The target is a peptide synthase from Legionella quinlivanii, or possibly one domain of it. The site is a largely helical patch with an adjoining loop, and the binder is a nanobody of 114 residues.

Target sequence: MNTQQFNTLIADEEIPDGLIDSLQKCWLELFNSTSIDLNESFFHLGADSITVLKLLFRIQQQFGIRLVFRDIFENPTINLQAHLIKCKTHELS

Starting nanobody: QVQLQESGGGLVQAGGSLRLSCAASGSSISGDLAGWYRQAPGKQREFVAISLNGNTAYAGSVKGRFTISRDNAKNTVYLQMNSLEPEDTAVYYCNVDTGDDDYWGQGTQVTVSA

Predicted structure:
């Protein structure tokens, strides 16, 4: 076991499939794309501050969660954002 | 249904200022994505500014000169335009996206003379 493997252990609750599918749909519509890898970076796809604001709006509309710019910079992939939304939804319930 | 009415356009000299207003009626727009777009003759409509819950973003060509703001009590969106240039000449449109629907105003002409 090396030091890098030590840092990858995550004890997470399972993300509902519907959450990831809905979030991926938001991304596909924003980029007018038919496929985006769940670990692809939002910023590698050519996103700018306008695109981030549109994503924040779509997340607010779809999930009822108000995120900020920092949330997207710190969680730039669909998988990371799904975990963040899951956590925020649990805090609100 | 949301209806949008722009006002505040007109003729102004280069270096001058204008403030555009977009009054919304029918429903509150306070939680919606609101913005300004513009279209010069023979060109595609281009993004100018958007606002969501106190967050703003601007086209690079207007950043530092234009400011979008809202007055939720008046259900109105504003565009303060300073240091105007002839290249800013266009019809300016207010837009509100409610998630379900996308609403546009009729537009207001801004003409900047050299």
């Amino acid at each position: 076991m090396n030091t890098q493997q030590f840092n990858t252990l995550i004890a997470d609750e399972e993300i509902p499939d519907g959450l990831i599918d809905s979030l991926q749909k938001c991304w596909l519509e924003l980029f007018n794309s038919t496929s985006i890898d769940l670990n692809e970076s939002f910023f590698h796809l050519g996103a700018d501050s306008i695109t981030v604001l549109k994503l924040l709006f779509r997340i607010q509309q779809q999930f009822g969660i108000r995120l900020v710019f920092r949330d997207i910079f710190e969680n730039p992939t669909i998988n990371l954002q799904a975990h963040l939304i899951k956590c925020k939804t649990h805090e609100l319930s | 249904q949301v209806q949008l009415q722009e006002s505040g356009g007109g003729l102004v000299q280069a270096g001058g200022s204008l403030r555009l207003s977009c009054a919304a009626s029918g429903s509150s727009i306070s939680g919606d994505l609101a913005g300004w777009y513009r279209q010069a003759p023979g060109k595609q409509r281009e993004f100018v500014a958007i606002s969501l819950n106190g967050n703003t973003a601007y086209a690079g060509s207007v950043k530092g000169r234009f400011t979008i703001s809202r007055d939720n009590a008046k259900n109105t969106v504003y565009l303060q335009m300073n240091s105007l240039e002839p290249e800013d000449t266009a019809v300016y449109y207010c837009n509100v996206d409610t998630g379900d629907d996308d609403y546009w105003g009729q537009g207001t002409q801004v003409t900047v003379s050299a």

Every structure here is computed rather than measured, so each effect on binding is a prediction. Residues are numbered sequentially along each chain, not by an antibody scheme.

At the start, the binder's CDR2 loop lies across target S49, I50, L53, L56 and F57 and reaches Q60 and R66. CDR1 and CDR3 also meet target F57, while framework F47 rests on target I50. Each design is made from the best so far, the incumbent, and compared with it. Its edits carry forward only if it takes the incumbent's place.

## Design 1: L52E+N53H

Binder L52 lies against target L53, L56 and F57, while binder N53 hydrogen-bonds to Q60 and leans on R66. Suppose we claim that L52E+N53H and the incumbent bind about equally. True or false?

False; the variant is predicted to bind worse. It has no reliable pose to inspect, but a charge among hydrophobic side chains is a plausible cost. The histidine may contribute too.

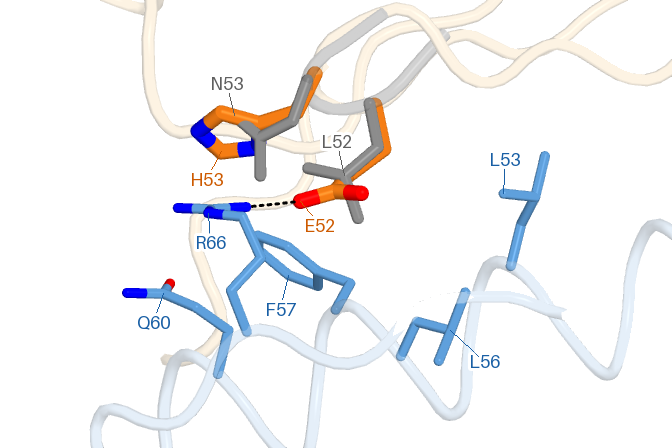
L52E+N53H near target L53, L56, F57, Q60 and R66, with old side chains gray, new ones orange and target residues blue. Only one of the repeated predictions is pictured each time, with dashes for its possible hydrogen bonds; the text goes by what most predictions agree on, which may be fewer bonds.

## Design 2: N53D+D97G

Binder N53 meets target Q60 and R66, and D97 in CDR3 rests on target F57. Could N53D+D97G boost binding?

No, it is expected to reduce it. The modelled placement is uncertain. Aspartate cannot donate a hydrogen bond as asparagine does, and glycine leaves no side chain for F57, so either edit could be responsible.

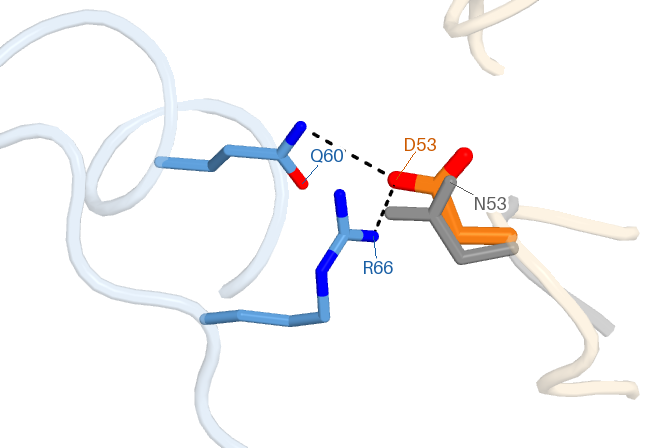
N53D beside target Q60 and R66.

## Design 3: T56S

T56 in CDR2 only grazes target L53 and F69. True or false: T56S would favor binding over the incumbent?

False; predicted binding is essentially unaffected. Serine still brushes target L53, which suggests that threonine's extra methyl group does little here.

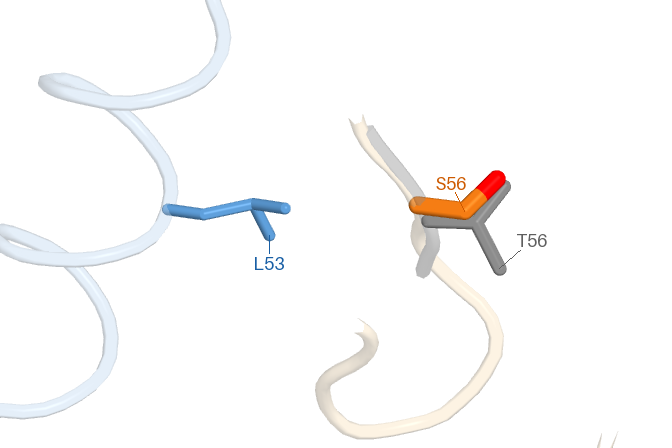
T56S beside target L53.

## Design 4: N53M

The amide of binder N53 hydrogen-bonds to target Q60, next to R66. Is N53M an upgrade or a downgrade?

A predicted downgrade, with no dependable pose. Methionine may give up the hydrogen bond without having the shape to replace it with useful packing.

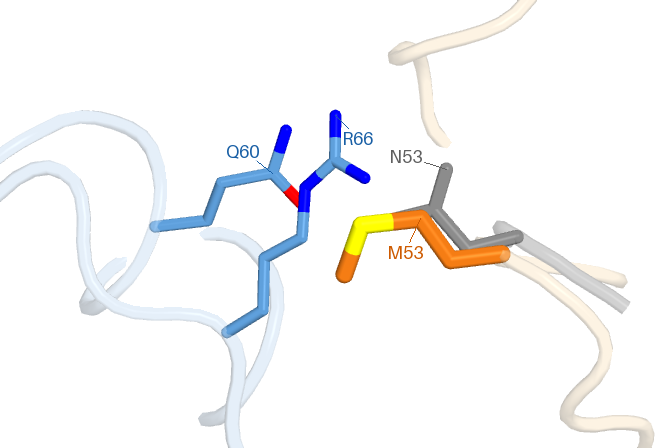
N53M with target Q60 and R66.

## Design 5: T56I+G99L

Binder T56 skims target L53 and F69, and G99 in CDR3 skims F57 and Q61. Could T56I+G99L weaken the interaction?

Unlikely; it is predicted to stay similar. Binder I56 remains peripheral, L99 settles against target F57, R58 and Q61, and binder A57 loses its packing on target I50. Gains and losses may cancel, and the starting design remains the incumbent.

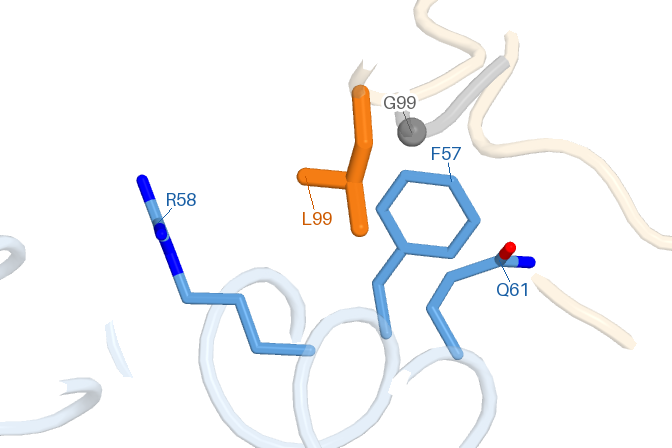
G99L with target F57, R58 and Q61.

## Design 6: L33Y+L52R

L33 in CDR1 sits on target F57, and binder L52 covers L53, L56 and F57. The claim is that L33Y+L52R binds about as well as the incumbent. Does it hold?

No; the variant is predicted to bind far worse. No trustworthy pose emerges. Both replacements are larger and more polar than leucine, and either might disrupt the hydrophobic fit around F57.

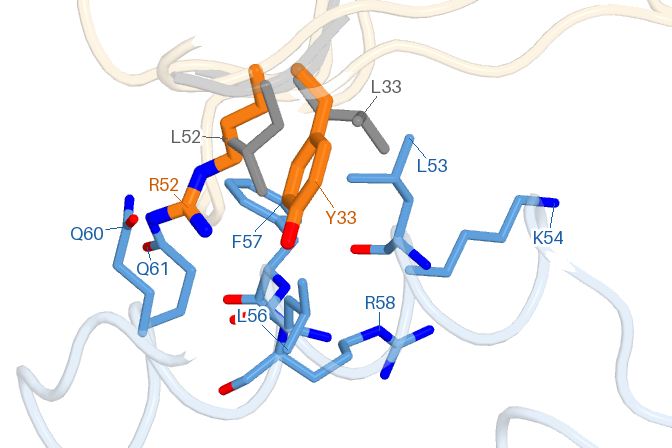
L33Y+L52R laid onto the earlier design's pose, with target L53, K54, L56, F57 and their neighbors.

## Design 7: L52M+G99L

Binder L52 presses on target L53, L56 and F57, whereas G99 hardly reaches F57 and Q61. Could L52M+G99L raise affinity?

No, predicted affinity falls, and the pose is unresolved. Since G99L is tolerated alongside T56I, suspicion falls on L52M, though it is not tested alone. Leucine's branched shape may matter as well as its hydrophobicity.

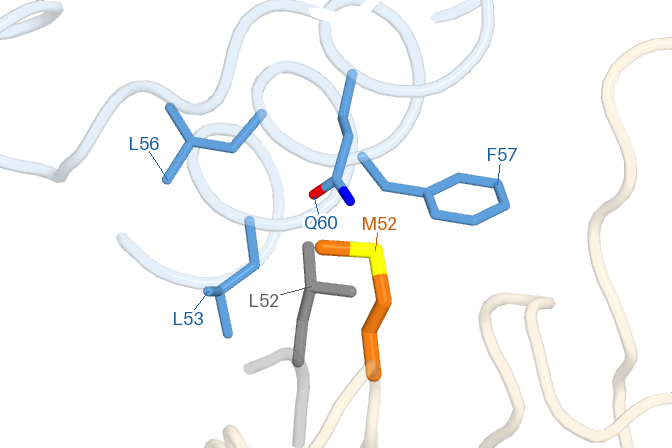
L52M among target L53, L56, F57 and Q60.

## Design 8: D97A

Binder D97 lies against the ring of target F57. True or false: D97A would favor binding?

False; it is predicted to disfavor it. Without a settled pose the reason is unclear. Alanine might seem the better neighbor for a ring, but the polar group could be helping to shape CDR3.

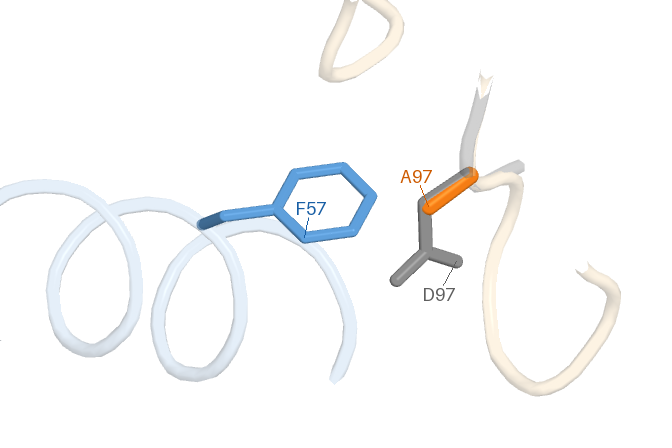
D97A laid onto the earlier design's pose, beside target F57.

## Design 9: N53W

Binder N53 offers target Q60 a hydrogen bond and rests against R66. Is N53W an upgrade or a downgrade?

A predicted upgrade, and it becomes the incumbent. W53 spreads over target L56, F57, Q60 and R66, although the hydrogen bonds to Q60 from N53 and the binder's G31 backbone are gone. The broad, rigid ring probably buries enough surface to repay that loss, which flexible methionine apparently cannot.

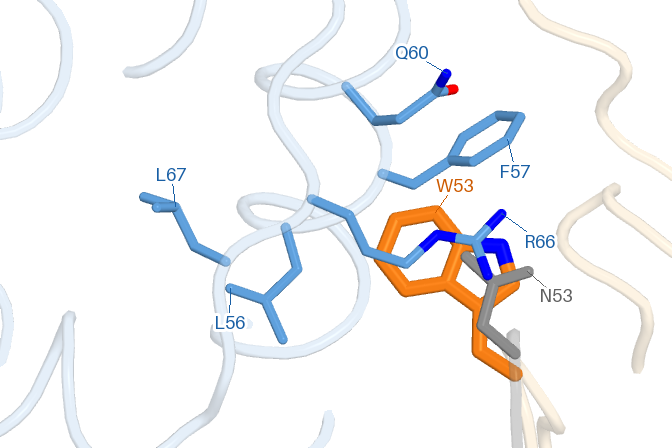
N53W with target L56, F57, Q60, R66 and L67.

## Design 10: I50F+W53Q

Binder I50, in CDR2, contacts the target's own I50 and L53, and binder W53 spans L56, F57, Q60 and R66. Could I50F+W53Q weaken the interaction?

Yes, it is expected to. Q53 restores a hydrogen bond to target Q60 and keeps R66, but gives up L56 and F57. Binder F50 holds only target I50, while binder L33 picks up L53. Losing the tryptophan is a likely cost, though the bulk of F50 may also count.

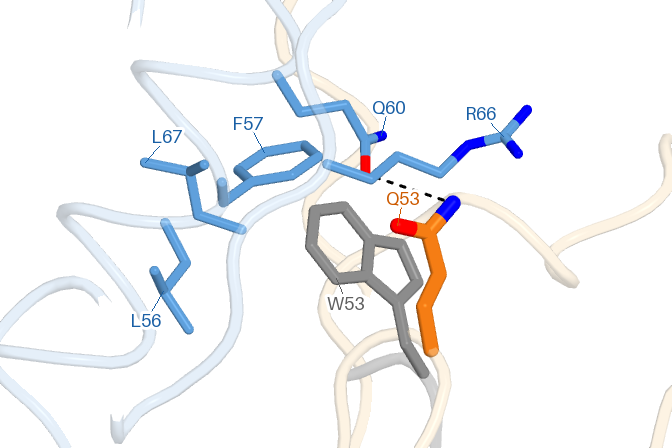
W53Q with target L56, F57, Q60, R66 and L67.

## Design 11: L33R

In the incumbent, binder L33 nestles against target K54 and F57. Suppose we claim that L33R leaves binding about equal. True or false?

False; predicted binding is far worse, and the binder cannot be placed with confidence. Arginine would bring a positive charge close to K54 while removing a compact hydrophobic partner for F57, which could explain the large loss.

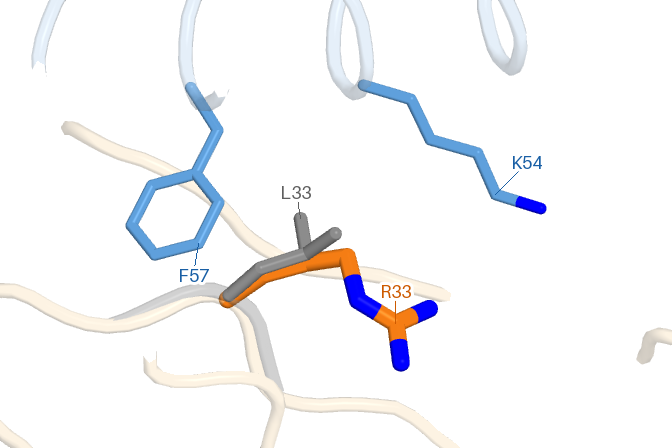
L33R laid onto the earlier design's pose, with target K54 and F57.

## Design 12: Y58F

Y58 in CDR2 makes no consistent contact with the target. Could Y58F boost binding?

No, predicted binding stays level. Phenylalanine just brushes target I50, and the missing hydroxyl seems to have no job at the interface.

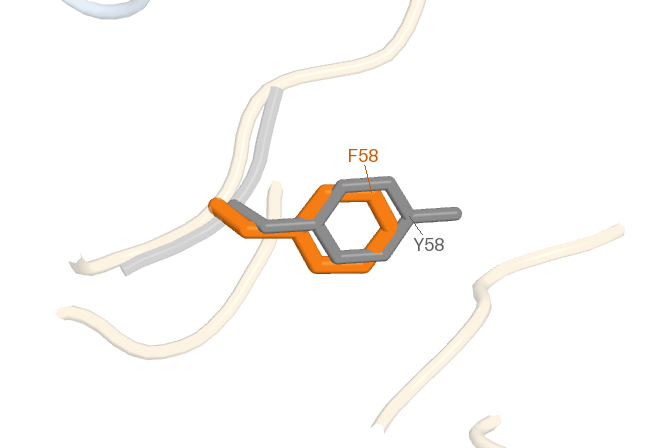
Y58F, with no target residue close enough to be drawn.

## Design 13: G31N+I50A

G31 in CDR1 lightly touches target F57, and binder I50 bears on target I50 and L53. True or false: G31N+I50A would favor binding?

True, and the predicted gain is large, so both edits join N53W in the incumbent. The new residues make only glancing contacts, N31 with target F57 and R66, and A50 with target I50 and L53. Meanwhile binder L33 and A57 close onto target L53 as binder N55 leaves it. Perhaps the smaller residue lets its neighbors seat better, but we cannot separate the two edits.

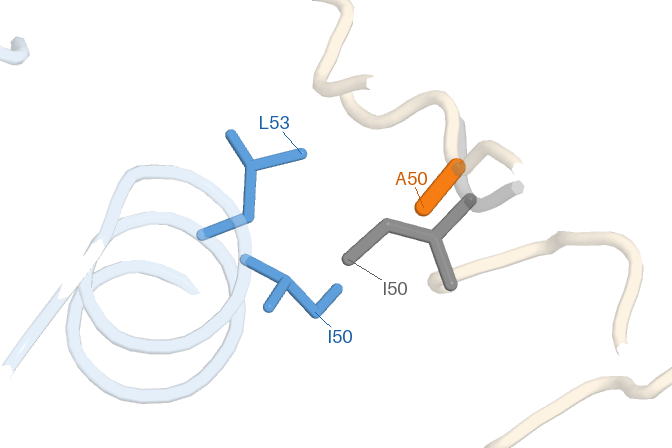
Binder I50A beside target I50 and L53.

## Design 14: S51D+G99N

S51 in CDR2 grazes target L53, and binder G99 grazes F57 and Q61. Is S51D+G99N an upgrade or a downgrade?

Neither; the prediction is a sideways move. D51 stays marginal, while N99 and the backbone of binder T98 hydrogen-bond to target Q61. Binder D32 gains packing on target F57 and binder L52 on L56, but A57 loses target I50. Exposed hydrogen bonds may earn little because they replace bonds to water.

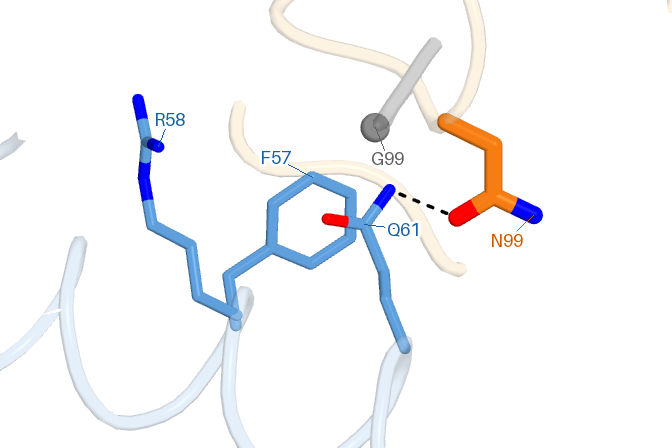
G99N with target F57, R58 and Q61.

## Design 15: N55M+Y58E

N55 in CDR2 now rests on target F69, and binder Y58 just reaches S49. Could N55M+Y58E weaken the interaction?

Unlikely; it is predicted to strengthen it, and both edits are carried forward. M55 lies across target L53, L56, V68 and F69, and binder L52 gains packing on L56. E58 only skims S49. Methionine filling a hydrophobic patch between helix and loop is the likelier explanation, although neither edit is tested alone.

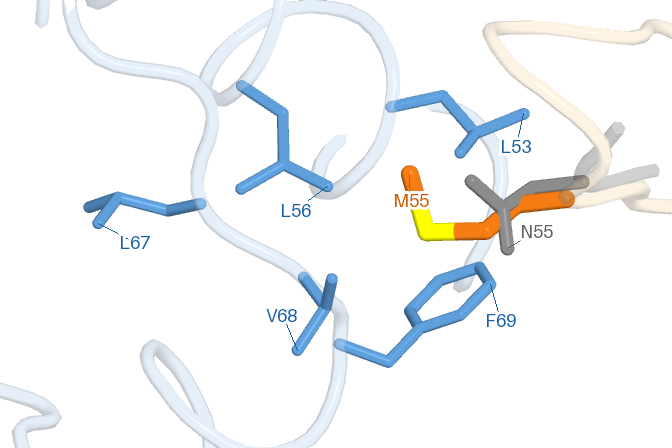
N55M among target L53, L56, L67, V68 and F69.

## Design 16: S51T+D97S

Binder S51 has a slight contact with target L53, and D97 leans on target F57. The claim is that S51T+D97S and the incumbent bind about equally. True or false?

True, as modelled, so the incumbent stays. T51 and S97 keep the same contacts. Given the loss with alanine, a small polar group may be what serves position 97, though the surrounding design has changed since then.

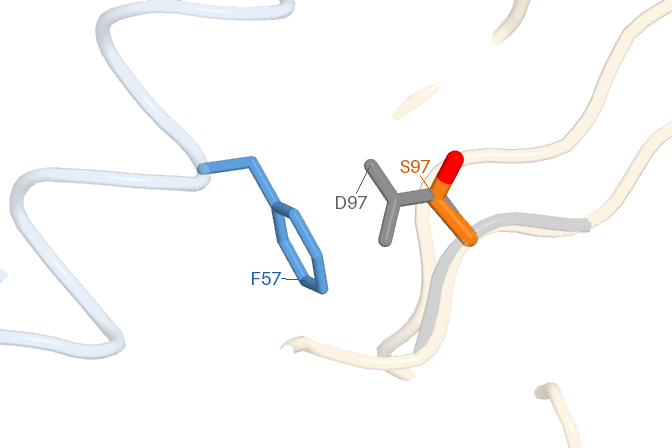
D97S beside target F57.

## Design 17: L33Y+L52T

Binder L33 now contacts target L53, K54 and F57, and binder L52 contacts L53, L56 and F57. Could L33Y+L52T boost affinity?

No, predicted affinity drops sharply. Y33 trades target L53 for I50, and T52 retains only L53. A new salt bridge from binder D97 to target R58 does not make up the difference. Poorer packing at the center is the probable cause, with either edit open to blame.

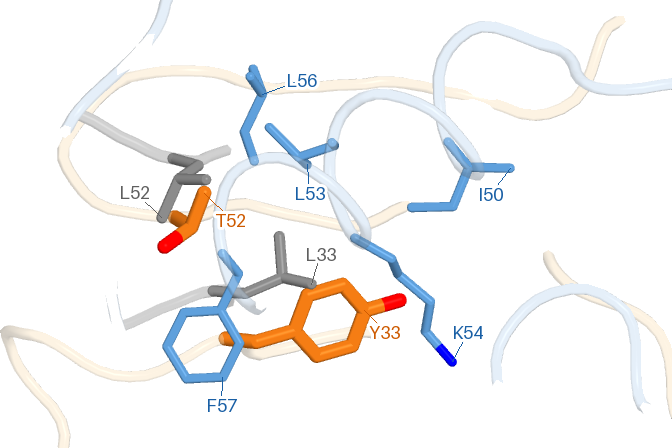
L33Y+L52T with target I50, L53, K54, L56 and F57.

## Design 18: L33G

Binder L33 sits against target L53, K54 and F57. True or false: L33G would favor binding?

False; it is predicted to disfavor it strongly. Glycine scarcely reaches F57, and binder L52 loses its hold on target L56. Removing the leucine probably leaves a gap and loosens the neighboring packing.

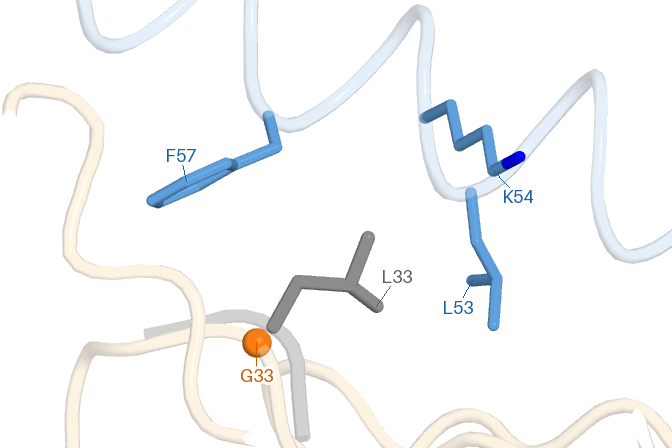
L33G with target L53, K54 and F57.

## Design 19: S51P

Binder S51 does no more than brush target L53. Is S51P an upgrade or a downgrade?

A large predicted downgrade. P51 has no persistent target contact, and binder D97 gains a salt bridge to target R58, so the contacts do not explain the result. Aspartate and threonine are tolerated here in paired edits, which points to the backbone: proline, constrained and lacking an amide hydrogen, may distort CDR2.

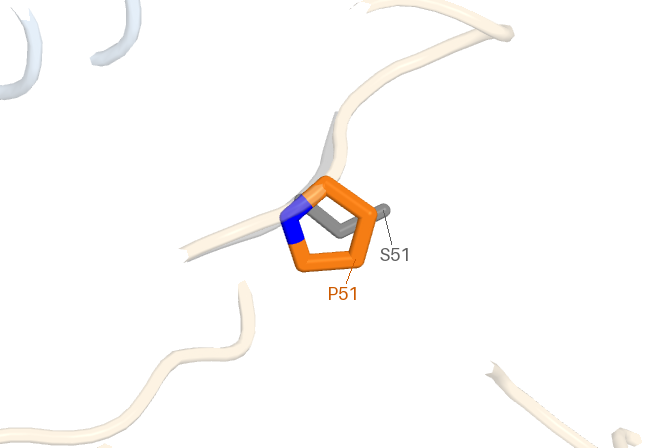
S51P, with no target residue close enough to be drawn.

## The best design

Design 15 is the best overall, carrying G31N+I50A+N53W+N55M+Y58E. It is predicted to bind far better than the start, and its interface is modelled with confidence.

Final sequence: QVQLQESGGGLVQAGGSLRLSCAASGSSISNDLAGWYRQAPGKQREFVAASLWGMTAEAGSVKGRFTISRDNAKNTVYLQMNSLEPEDTAVYYCNVDTGDDDYWGQGTQVTVSA

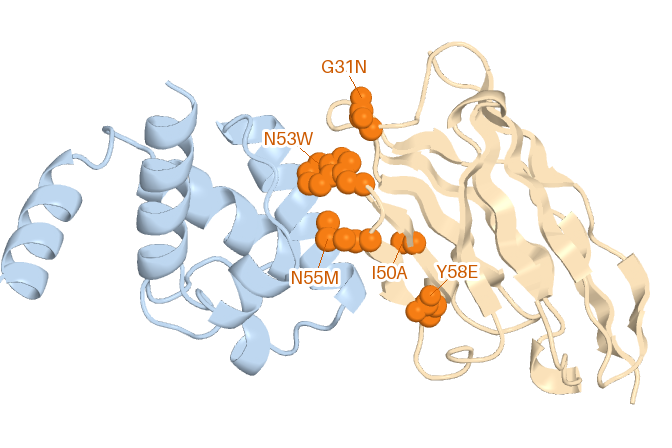
The whole final complex, with the target pale blue, the binder pale orange and side chains that differ from the start as orange spheres.

## What this target wants

The predictions favor a well-fitted hydrophobic cover over target L53, L56 and F57. Leucines at binder positions 33 and 52 form its center, with the evidence most direct for 33. A broad aromatic at 53 extends it toward target Q60 and R66, and methionine at 55, introduced with Y58E, reaches target V68 and F69.

Around that core, they favor a small residue at binder 50 together with N31, which hydrogen-bonds to target R66 in the final model. Binder F47 covers target I50, binder A57 meets S49 and L53, and aspartate or serine at 97 suits the contact with F57. The edits tried at binder 56 and 99 bring no predicted gain, even when they add contacts.

The predictions argue against arginine or glycine at 33, proline at 51, methionine at 53 and alanine at 97. Every design that replaces L52 also fares worse, though always with a second edit.